Q: The target is a NIPSNAP family protein from Hyphomicrobiales: MIVEERIYTLQPGKVADYFRIEAEHGADIYLRTMGNVVGIFTTEVGTLNQVIHMVAFDDLADRTRRRQALRADPAWEAYARQVRPMIVHQENRLMVPAPFSPLR

The starting nanobody, numbered sequentially along its chain, is: QVQLVESGGGLVQPGGSLRLSCAASGFTFSSAVLNWYRQVPGQGLEWVTSIGRRGIPLYADSVKGRFTVSRDNPKSTVSLQMNSLKPEDTGVYYCMAYVAGRGYTDHWGQGTQVTVSS

Computed backbone of the complex, before any changes:
Amino acid sequence: MIVEERIYTLQPGKVADYFRIEAEHGADIYLRTMGNVVGIFTTEVGTLNQVIHMVAFDDLADRTRRRQALRADPAWEAYARQVRPMIVHQENRLMVPAPFSPLR
Amino acid sequence: QVQLVESGGGLVQPGGSLRLSCAASGFTFSSAVLNWYRQVPGQGLEWVTSIGRRGIPLYADSVKGRFTVSRDNPKSTVSLQMNSLKPEDTGVYYCMAYVAGRGYTDHWGQGTQVTVSS
């Protein structure tokens, strides 16, 4: 198992708009295509204006396949065009669970 | 138990209009995102439009400005108004819903044929 944390830093004040648009279209596509979404979050304290998606994959090949399917989905592209202008910076981490992690 | 039944297809000349309807049952309609797909001869399955729970639509670039999707939650119906039809719009049109449960499950109707020919 690997876990990816994808962090989008948005323009100030855009988190509510981002989540509203995501709830209408993006979430259903993302949840279906990624398969094992750990969670979708925003920061309460620390770096503000961030949206965080955490997804678990079987391995890197599984991640590659699911990411490719997402990028090839025209419905995803139509959704993504609406939120992409809100994103100022993107970063990610690929992580492995500890042996005692509940998610492993 | 989930059923989606499309209707309203037919033969129409280029520039004409059709209205497709999809009657849904067996799930909480108001909580689902509704979709239209089409099977175009020689091109496989193509996404046409989606309409979210709050009634906000998304459209494929090829149909934007010509097609209008709408939903009627009390009647459990999603509709597709197709205007300014072109020969390339010819295909079998399918209604599809993501239904929340233990994960999301795709449910498809049987399809309705749309033929645009002079």

All structures and binding effects here are computed, not measured.

What happens with G52A and G55A in the nanobody's CDR2?

A: The pair is expected to hurt badly. Gly52 only grazes the target's Glu24 and His25, while Gly55 makes a backbone hydrogen bond to Glu24. With alanines there, no reliable binding mode emerges. The loop may need glycine's small size or backbone freedom at one or both sites.

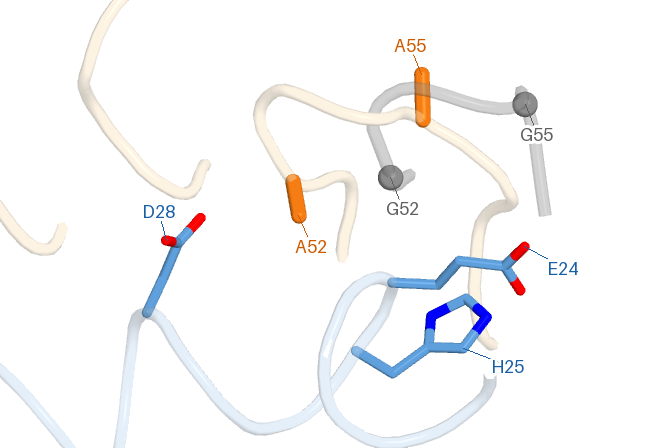
G52A and G55A near the target's Glu24, His25 and Asp28, with old side chains gray, new ones orange and target residues blue. Dashes in these pictures mark polar contacts in a single prediction; only those that persist from model to model count as bonds in the text.

Q: What about R54E in CDR2 with Y98F in CDR3?

A: This mutant comes out ahead in the prediction and becomes the best design so far. Arg54 sits near the target's Arg20, a like charge; glutamate removes that pairing while keeping the packing and backbone hydrogen bond to Glu24. Phe98 retains tyrosine's contacts with the target's Asp28 and Arg32 and adds Leu31. Either charge relief or extra hydrophobic packing could account for the gain.

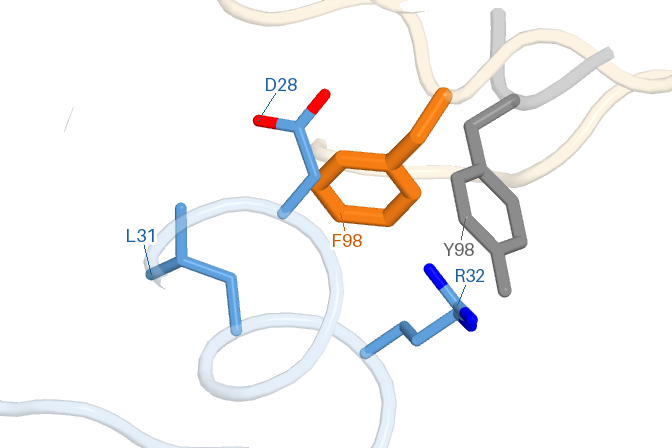
Y98F beside the target's Asp28, Leu31 and Arg32.

Q: Building on that, how do I56H, L58Y and Y104S fare?

A: They are predicted to diminish binding sharply, leaving no convincing complex. Before the swaps, Ile56 makes backbone hydrogen bonds to the target's Glu24 and His25, Leu58 rests against His25, Ala78 and Tyr79, and CDR3's Tyr104 touches Leu31. Rings may crowd the CDR2 sites, but the swaps cannot be separated.

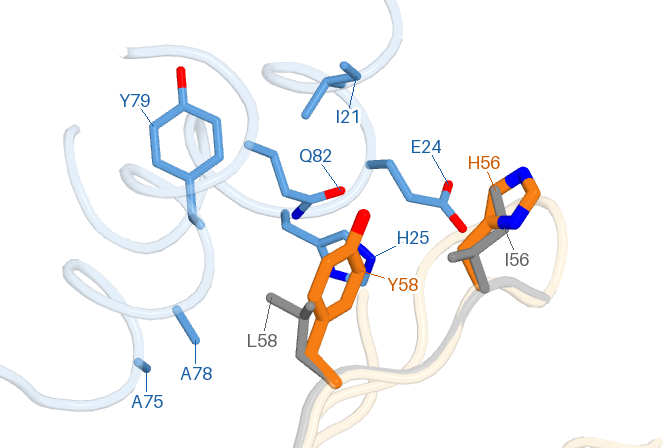
L58Y and I56H overlaid on the earlier pose, near the target's Glu24, His25 and Tyr79.

Q: And G52M, L58H and F98G?

A: These fall far behind in the prediction, with no dependable placement on the target. Methionine adds bulk at 52, histidine brings polarity to leucine's mostly hydrophobic site, and glycine removes the ring covering the target's Asp28, Leu31 and Arg32. Any could contribute.

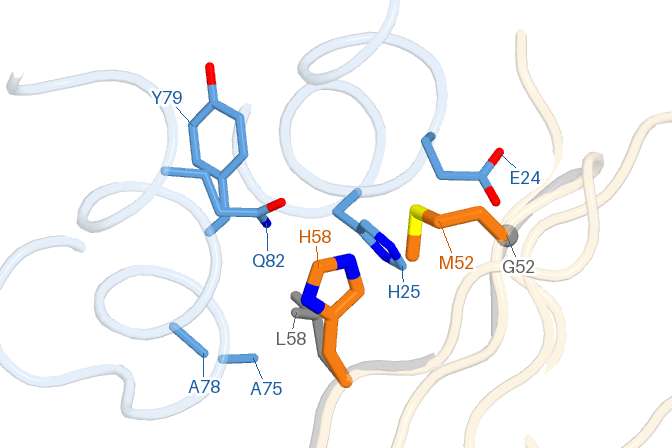
L58H and G52M overlaid on the earlier pose, near the target's Glu24, His25 and Ala78.

Q: What does G55N with F98Y do?

A: It is expected to hurt. Asn55 keeps the backbone hydrogen bond to the target's Glu24, and Tyr98 touches the same residues as phenylalanine, so the contacts don't explain the decline. Both comparisons at 98 lean toward phenylalanine over tyrosine, though each includes another swap.

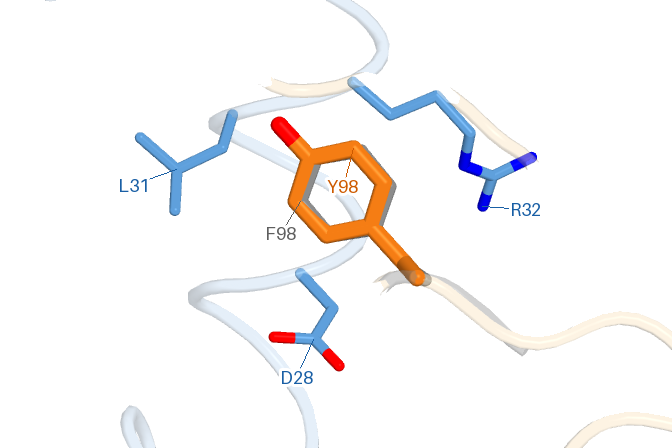
F98Y against the target's Asp28, Leu31 and Arg32.

Q: How about P57Q in CDR2 and Y104W in CDR3?

A: The prediction puts this mutant behind. Gln57, like proline, just brushes the target's His25, and Trp104 lies on Leu31 as tyrosine does. The larger ring finds no new partner. Losing proline's rigidity might matter, but the contacts show no cause.

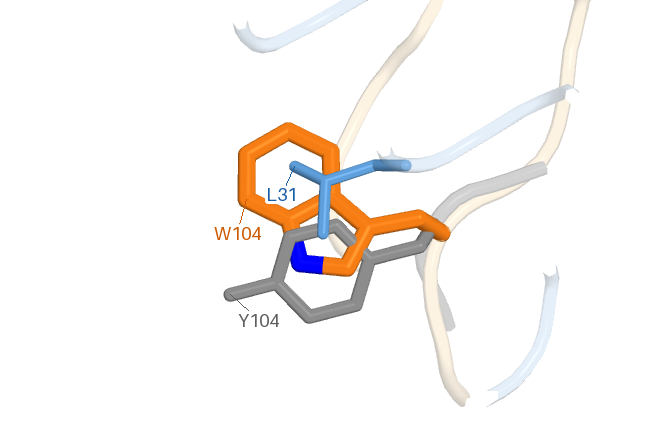
Y104W next to the target's Leu31.

Q: What comes of I56T with Y104L?

A: Predicted binding is essentially unchanged, and the swaps are not kept. Thr56 still leans on the target's Glu24 and bonds through the backbone to His25, but loses the hydrogen bond to Glu24. Leu104 gives up steady contact with the target. This suggests that neither Ile56 nor Tyr104 is indispensable.

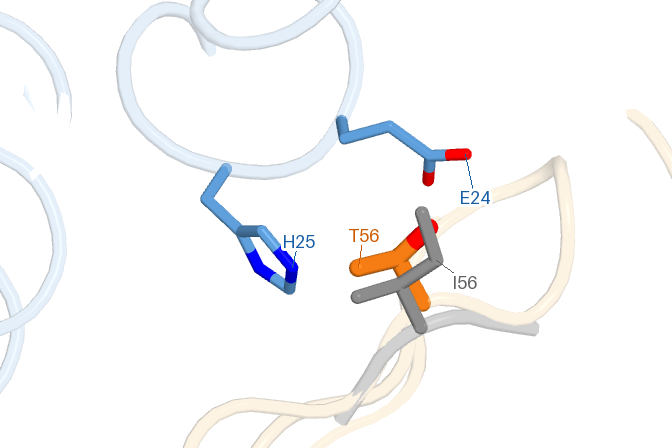
I56T beside the target's Glu24 and His25.

Q: What about E54F and L58Q?

A: Together they are expected to hurt severely, and the nanobody finds no trustworthy position. Phenylalanine replaces the glutamate lying against the target's Glu24, while glutamine brings a polar amide to His25, Ala78 and Tyr79. Weaker hydrophobic packing at 58 is one possible cause.

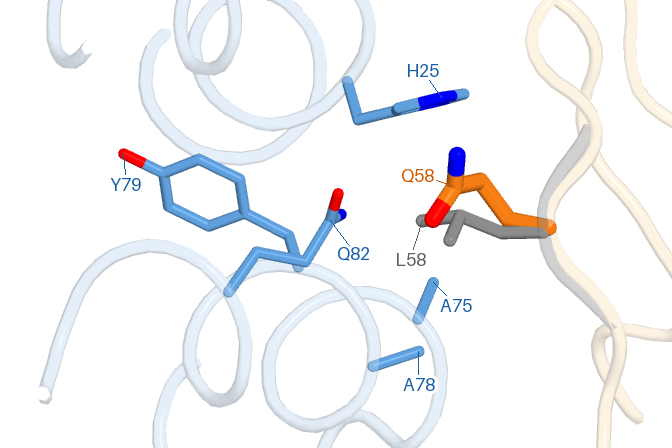
L58Q overlaid on the earlier pose, among the target's His25, Ala78 and Tyr79.

Q: How do G55I, L58I and F98T perform?

A: A steep drop in binding is predicted, with no credible docked arrangement. All three new side chains branch close to the backbone. That could strain the loop where Gly55 bonds to the target's Glu24, or alter the fit at 58. Threonine also offers Leu31 much less surface than Phe98 does.

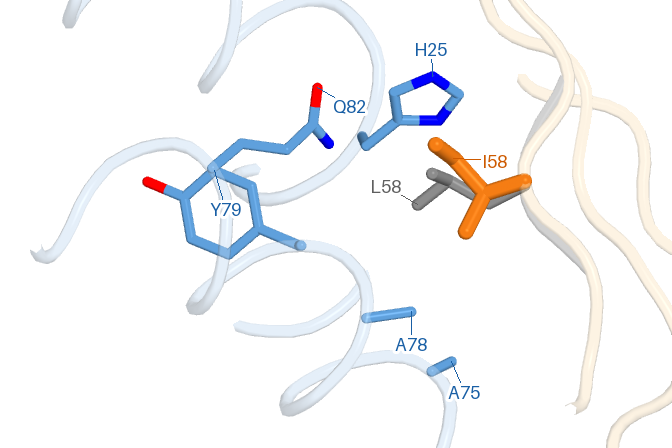
L58I overlaid on the earlier pose, near the target's His25, Ala78 and Tyr79.

Q: And G52W, E54L and L58N?

A: This mutant comes out far behind in the prediction and has no well-defined interface. Tryptophan may not fit where glycine skims the target's Glu24 and His25. Meanwhile, position 54 loses its charge and 58 becomes shorter and polar, so the cause is uncertain.

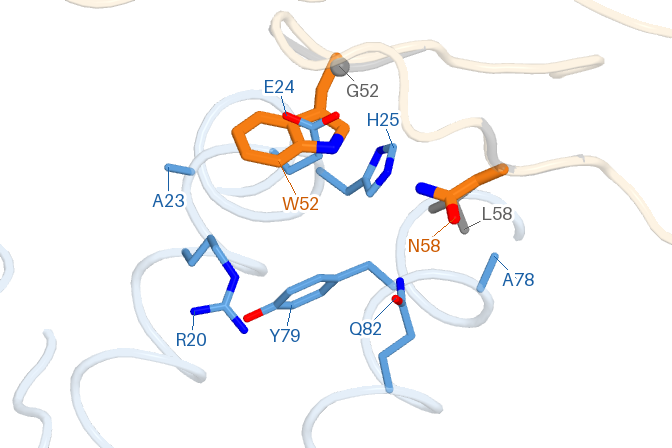
L58N and G52W overlaid on the earlier pose, near the target's Glu24, His25 and Tyr79.

Q: What happens with I56E, P57I and Y104F?

A: They are predicted to diminish binding greatly, and the model cannot place the nanobody with confidence. Glu56 would put a negative charge against the target's Glu24, and Ile57 removes proline's backbone restraint. Phe104 seems a less likely cause, since leucine is tolerated there alongside I56T.

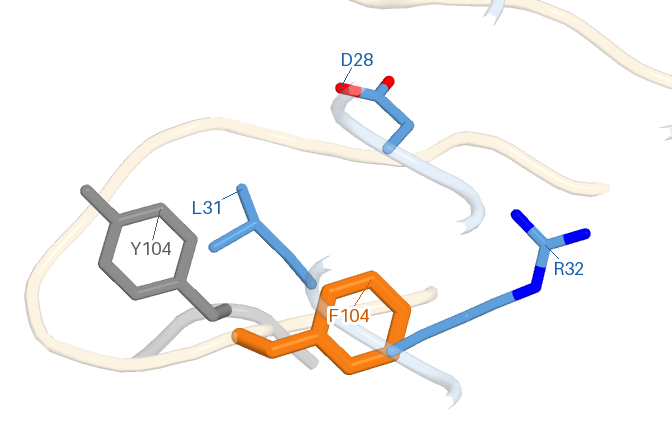
Y104F overlaid on the earlier pose, near the target's Asp28, Leu31 and Arg32.

Q: What about V33S in CDR1 with A100F in CDR3?

A: These are expected to help, and the mutant becomes the best design so far. Ala100 has no steady contact, whereas Phe100 spreads over the target's Ala27, Asp28 and Leu31. Ser33 stays against Asp28, as valine does.

The nanobody's Asn35 also gains a hydrogen bond to Asp28, and Gly52 a backbone bond to Glu24. Its Arg53 loses a salt bridge with Asp28 and a hydrogen bond to the backbone of Ala23. The new aromatic packing and hydrogen bonds plausibly outweigh those losses, though neither swap is tested alone.

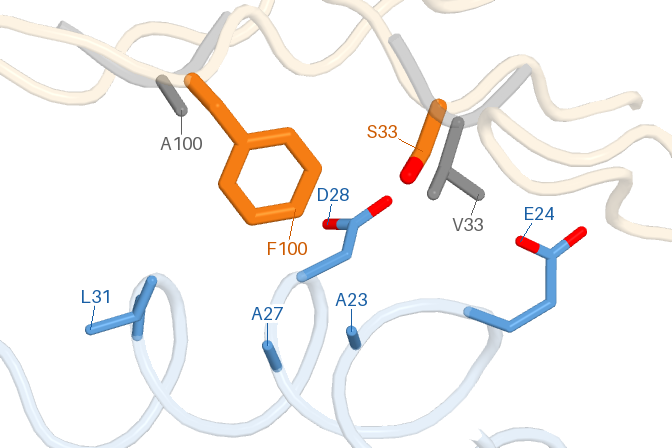
A100F and V33S near the target's Ala27, Asp28 and Leu31.

Q: From there, what do S33E and G55P do?

A: They are expected to hurt heavily, and no reliable complex forms. Glu33 would face the target's Asp28, inviting repulsion. Proline restricts the backbone and lacks an amide hydrogen, either of which could disrupt Gly55's bond to the target's Glu24.

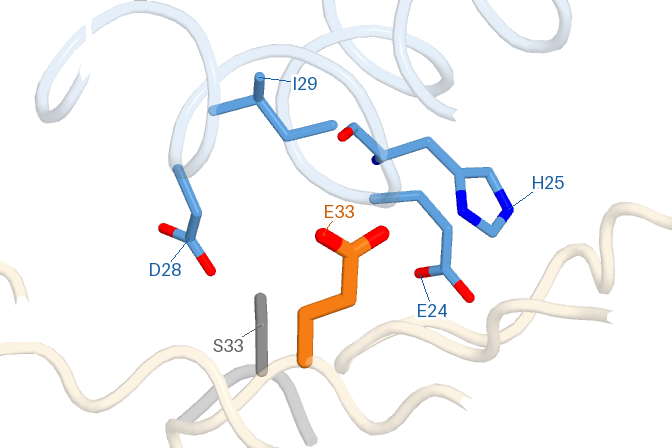
S33E near the target's Glu24, His25 and Asp28.

Q: How do G52K, R53Y and I56L fare?

A: The prediction leaves them far behind, without a convincing binding mode. All three original residues make backbone hydrogen bonds to the target's Glu24, and Ile56 also bonds to His25. Lysine might seem suited to an acidic neighbor, but there may be no room for it at 52.

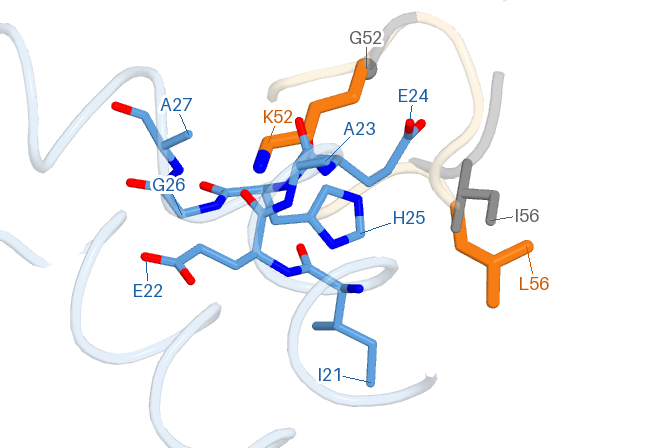
G52K and I56L overlaid on the earlier pose, near the target's Ala23, Glu24 and His25.

Q: What about I56S, with V99D and D106E in CDR3?

A: This combination is predicted to boost binding and is carried forward as the best design so far. Ser56 keeps both backbone hydrogen bonds and its packing on the target's Glu24, though it no longer packs against His25. Glu106 settles against the target's Arg32, which the shorter aspartate hardly reaches, so added length and opposite charge may help. Position 99 makes no lasting contact before or after.

The nanobody's Arg53 also regains its bond to the Ala23 backbone, while Gly52 loses its bond to Glu24. No single swap can take the credit.

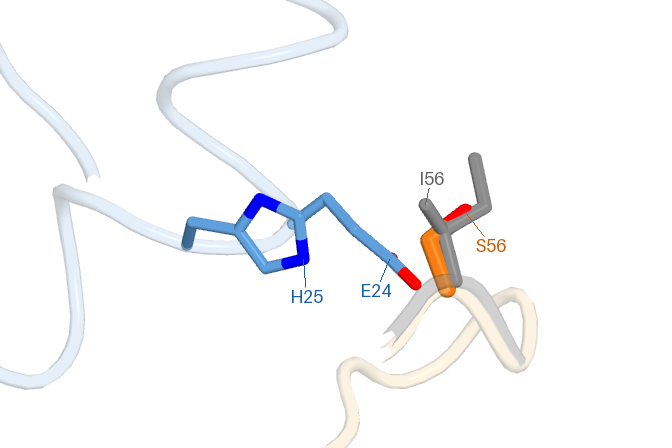
I56S beside the target's Glu24 and His25.

Q: What follows from G52V, L58I and F98L?

A: Binding is predicted to diminish markedly, with no dependable interface. Valine adds bulk beside the target's Glu24, isoleucine changes the shape presented to His25, Ala78 and Tyr79, and leucine replaces the flat ring over Asp28, Leu31 and Arg32. Keeping 58 and 98 hydrophobic is not enough in this combination.

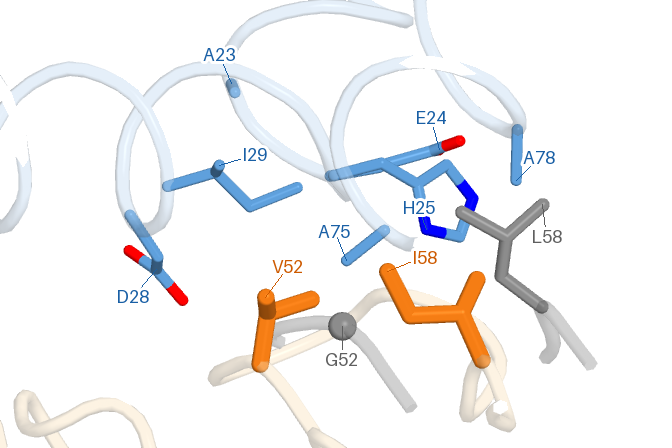
L58I and G52V near the target's Glu24, His25 and Ala78.

Q: And G52Y with R53Y?

A: The pair comes out far behind in the prediction, and its placement is unresolved. Gly52 lightly touches the target's Glu24, while Arg53 hydrogen-bonds to Ala23 and Glu24. Two adjacent rings may keep CDR2 from approaching that helix.

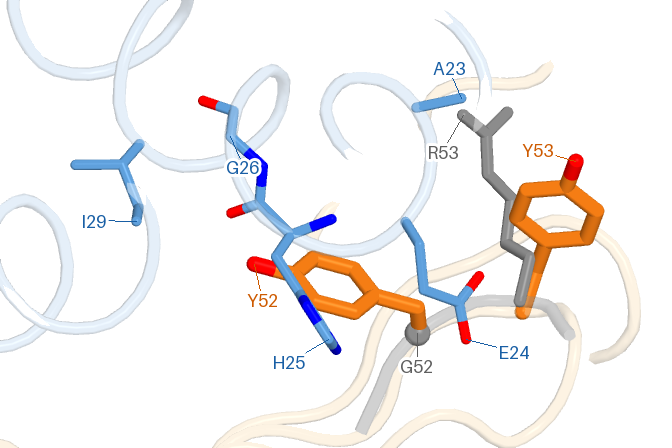
G52Y and R53Y overlaid on the earlier pose, near the target's Ala23, Glu24 and His25.

Q: Which design is best overall?

A: The one combining V33S, R54E, I56S, Y98F, V99D, A100F and D106E. It comes out far ahead of the start in the prediction, with a confidently modelled interface.

Its sequence is: QVQLVESGGGLVQPGGSLRLSCAASGFTFSSASLNWYRQVPGQGLEWVTSIGREGSPLYADSVKGRFTVSRDNPKSTVSLQMNSLKPEDTGVYYCMAFDFGRGYTEHWGQGTQVTVSS

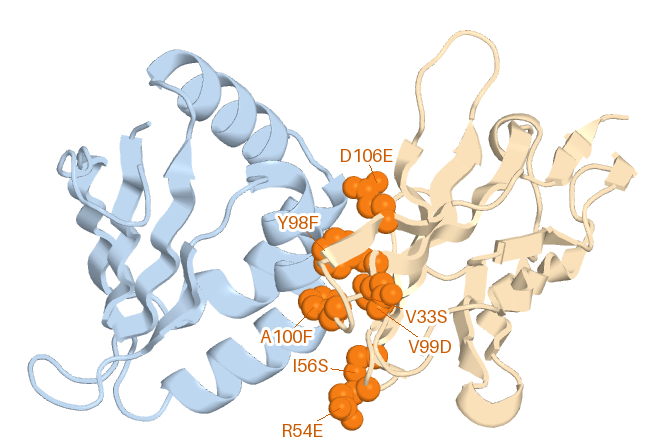
The whole final complex, with the target pale blue, the nanobody pale orange and side chains that differ from the start as orange spheres.

Q: What does this target want from a binder?

A: The predictions favor a close fit against its helices. The nanobody's CDR2 residues 53 to 56 hold the target's Ala23, Glu24 and His25 largely through backbone hydrogen bonds. Favored there are glycine at 52 and 55, arginine at 53, glutamate at 54, and room for a small polar residue at 56.

Leu58 covers the target's His25, Ala78 and Tyr79. From the framework, Trp47 rests on Pro74, Ala75 and Ala78, and Asp61 forms a salt bridge with Arg81.

The target's Asp28 takes hydrogen bonds from the small polar Ser33 and Asn35. The stretch from Ala27 to Arg32 suits the nonpolar rings of Phe98 and Phe100, with Met96 and the acidic Glu106 also meeting Arg32. Tyr104 touches Leu31 but appears more replaceable.

The predictions argue against replacing Gly52, Gly55 or Leu58, removing the ring at 98, or placing like charges together, whether arginine at 54 near the target's Arg20 or glutamate at 33 or 56 near Asp28 or Glu24. Because every mutant combines swaps, these preferences remain inferences.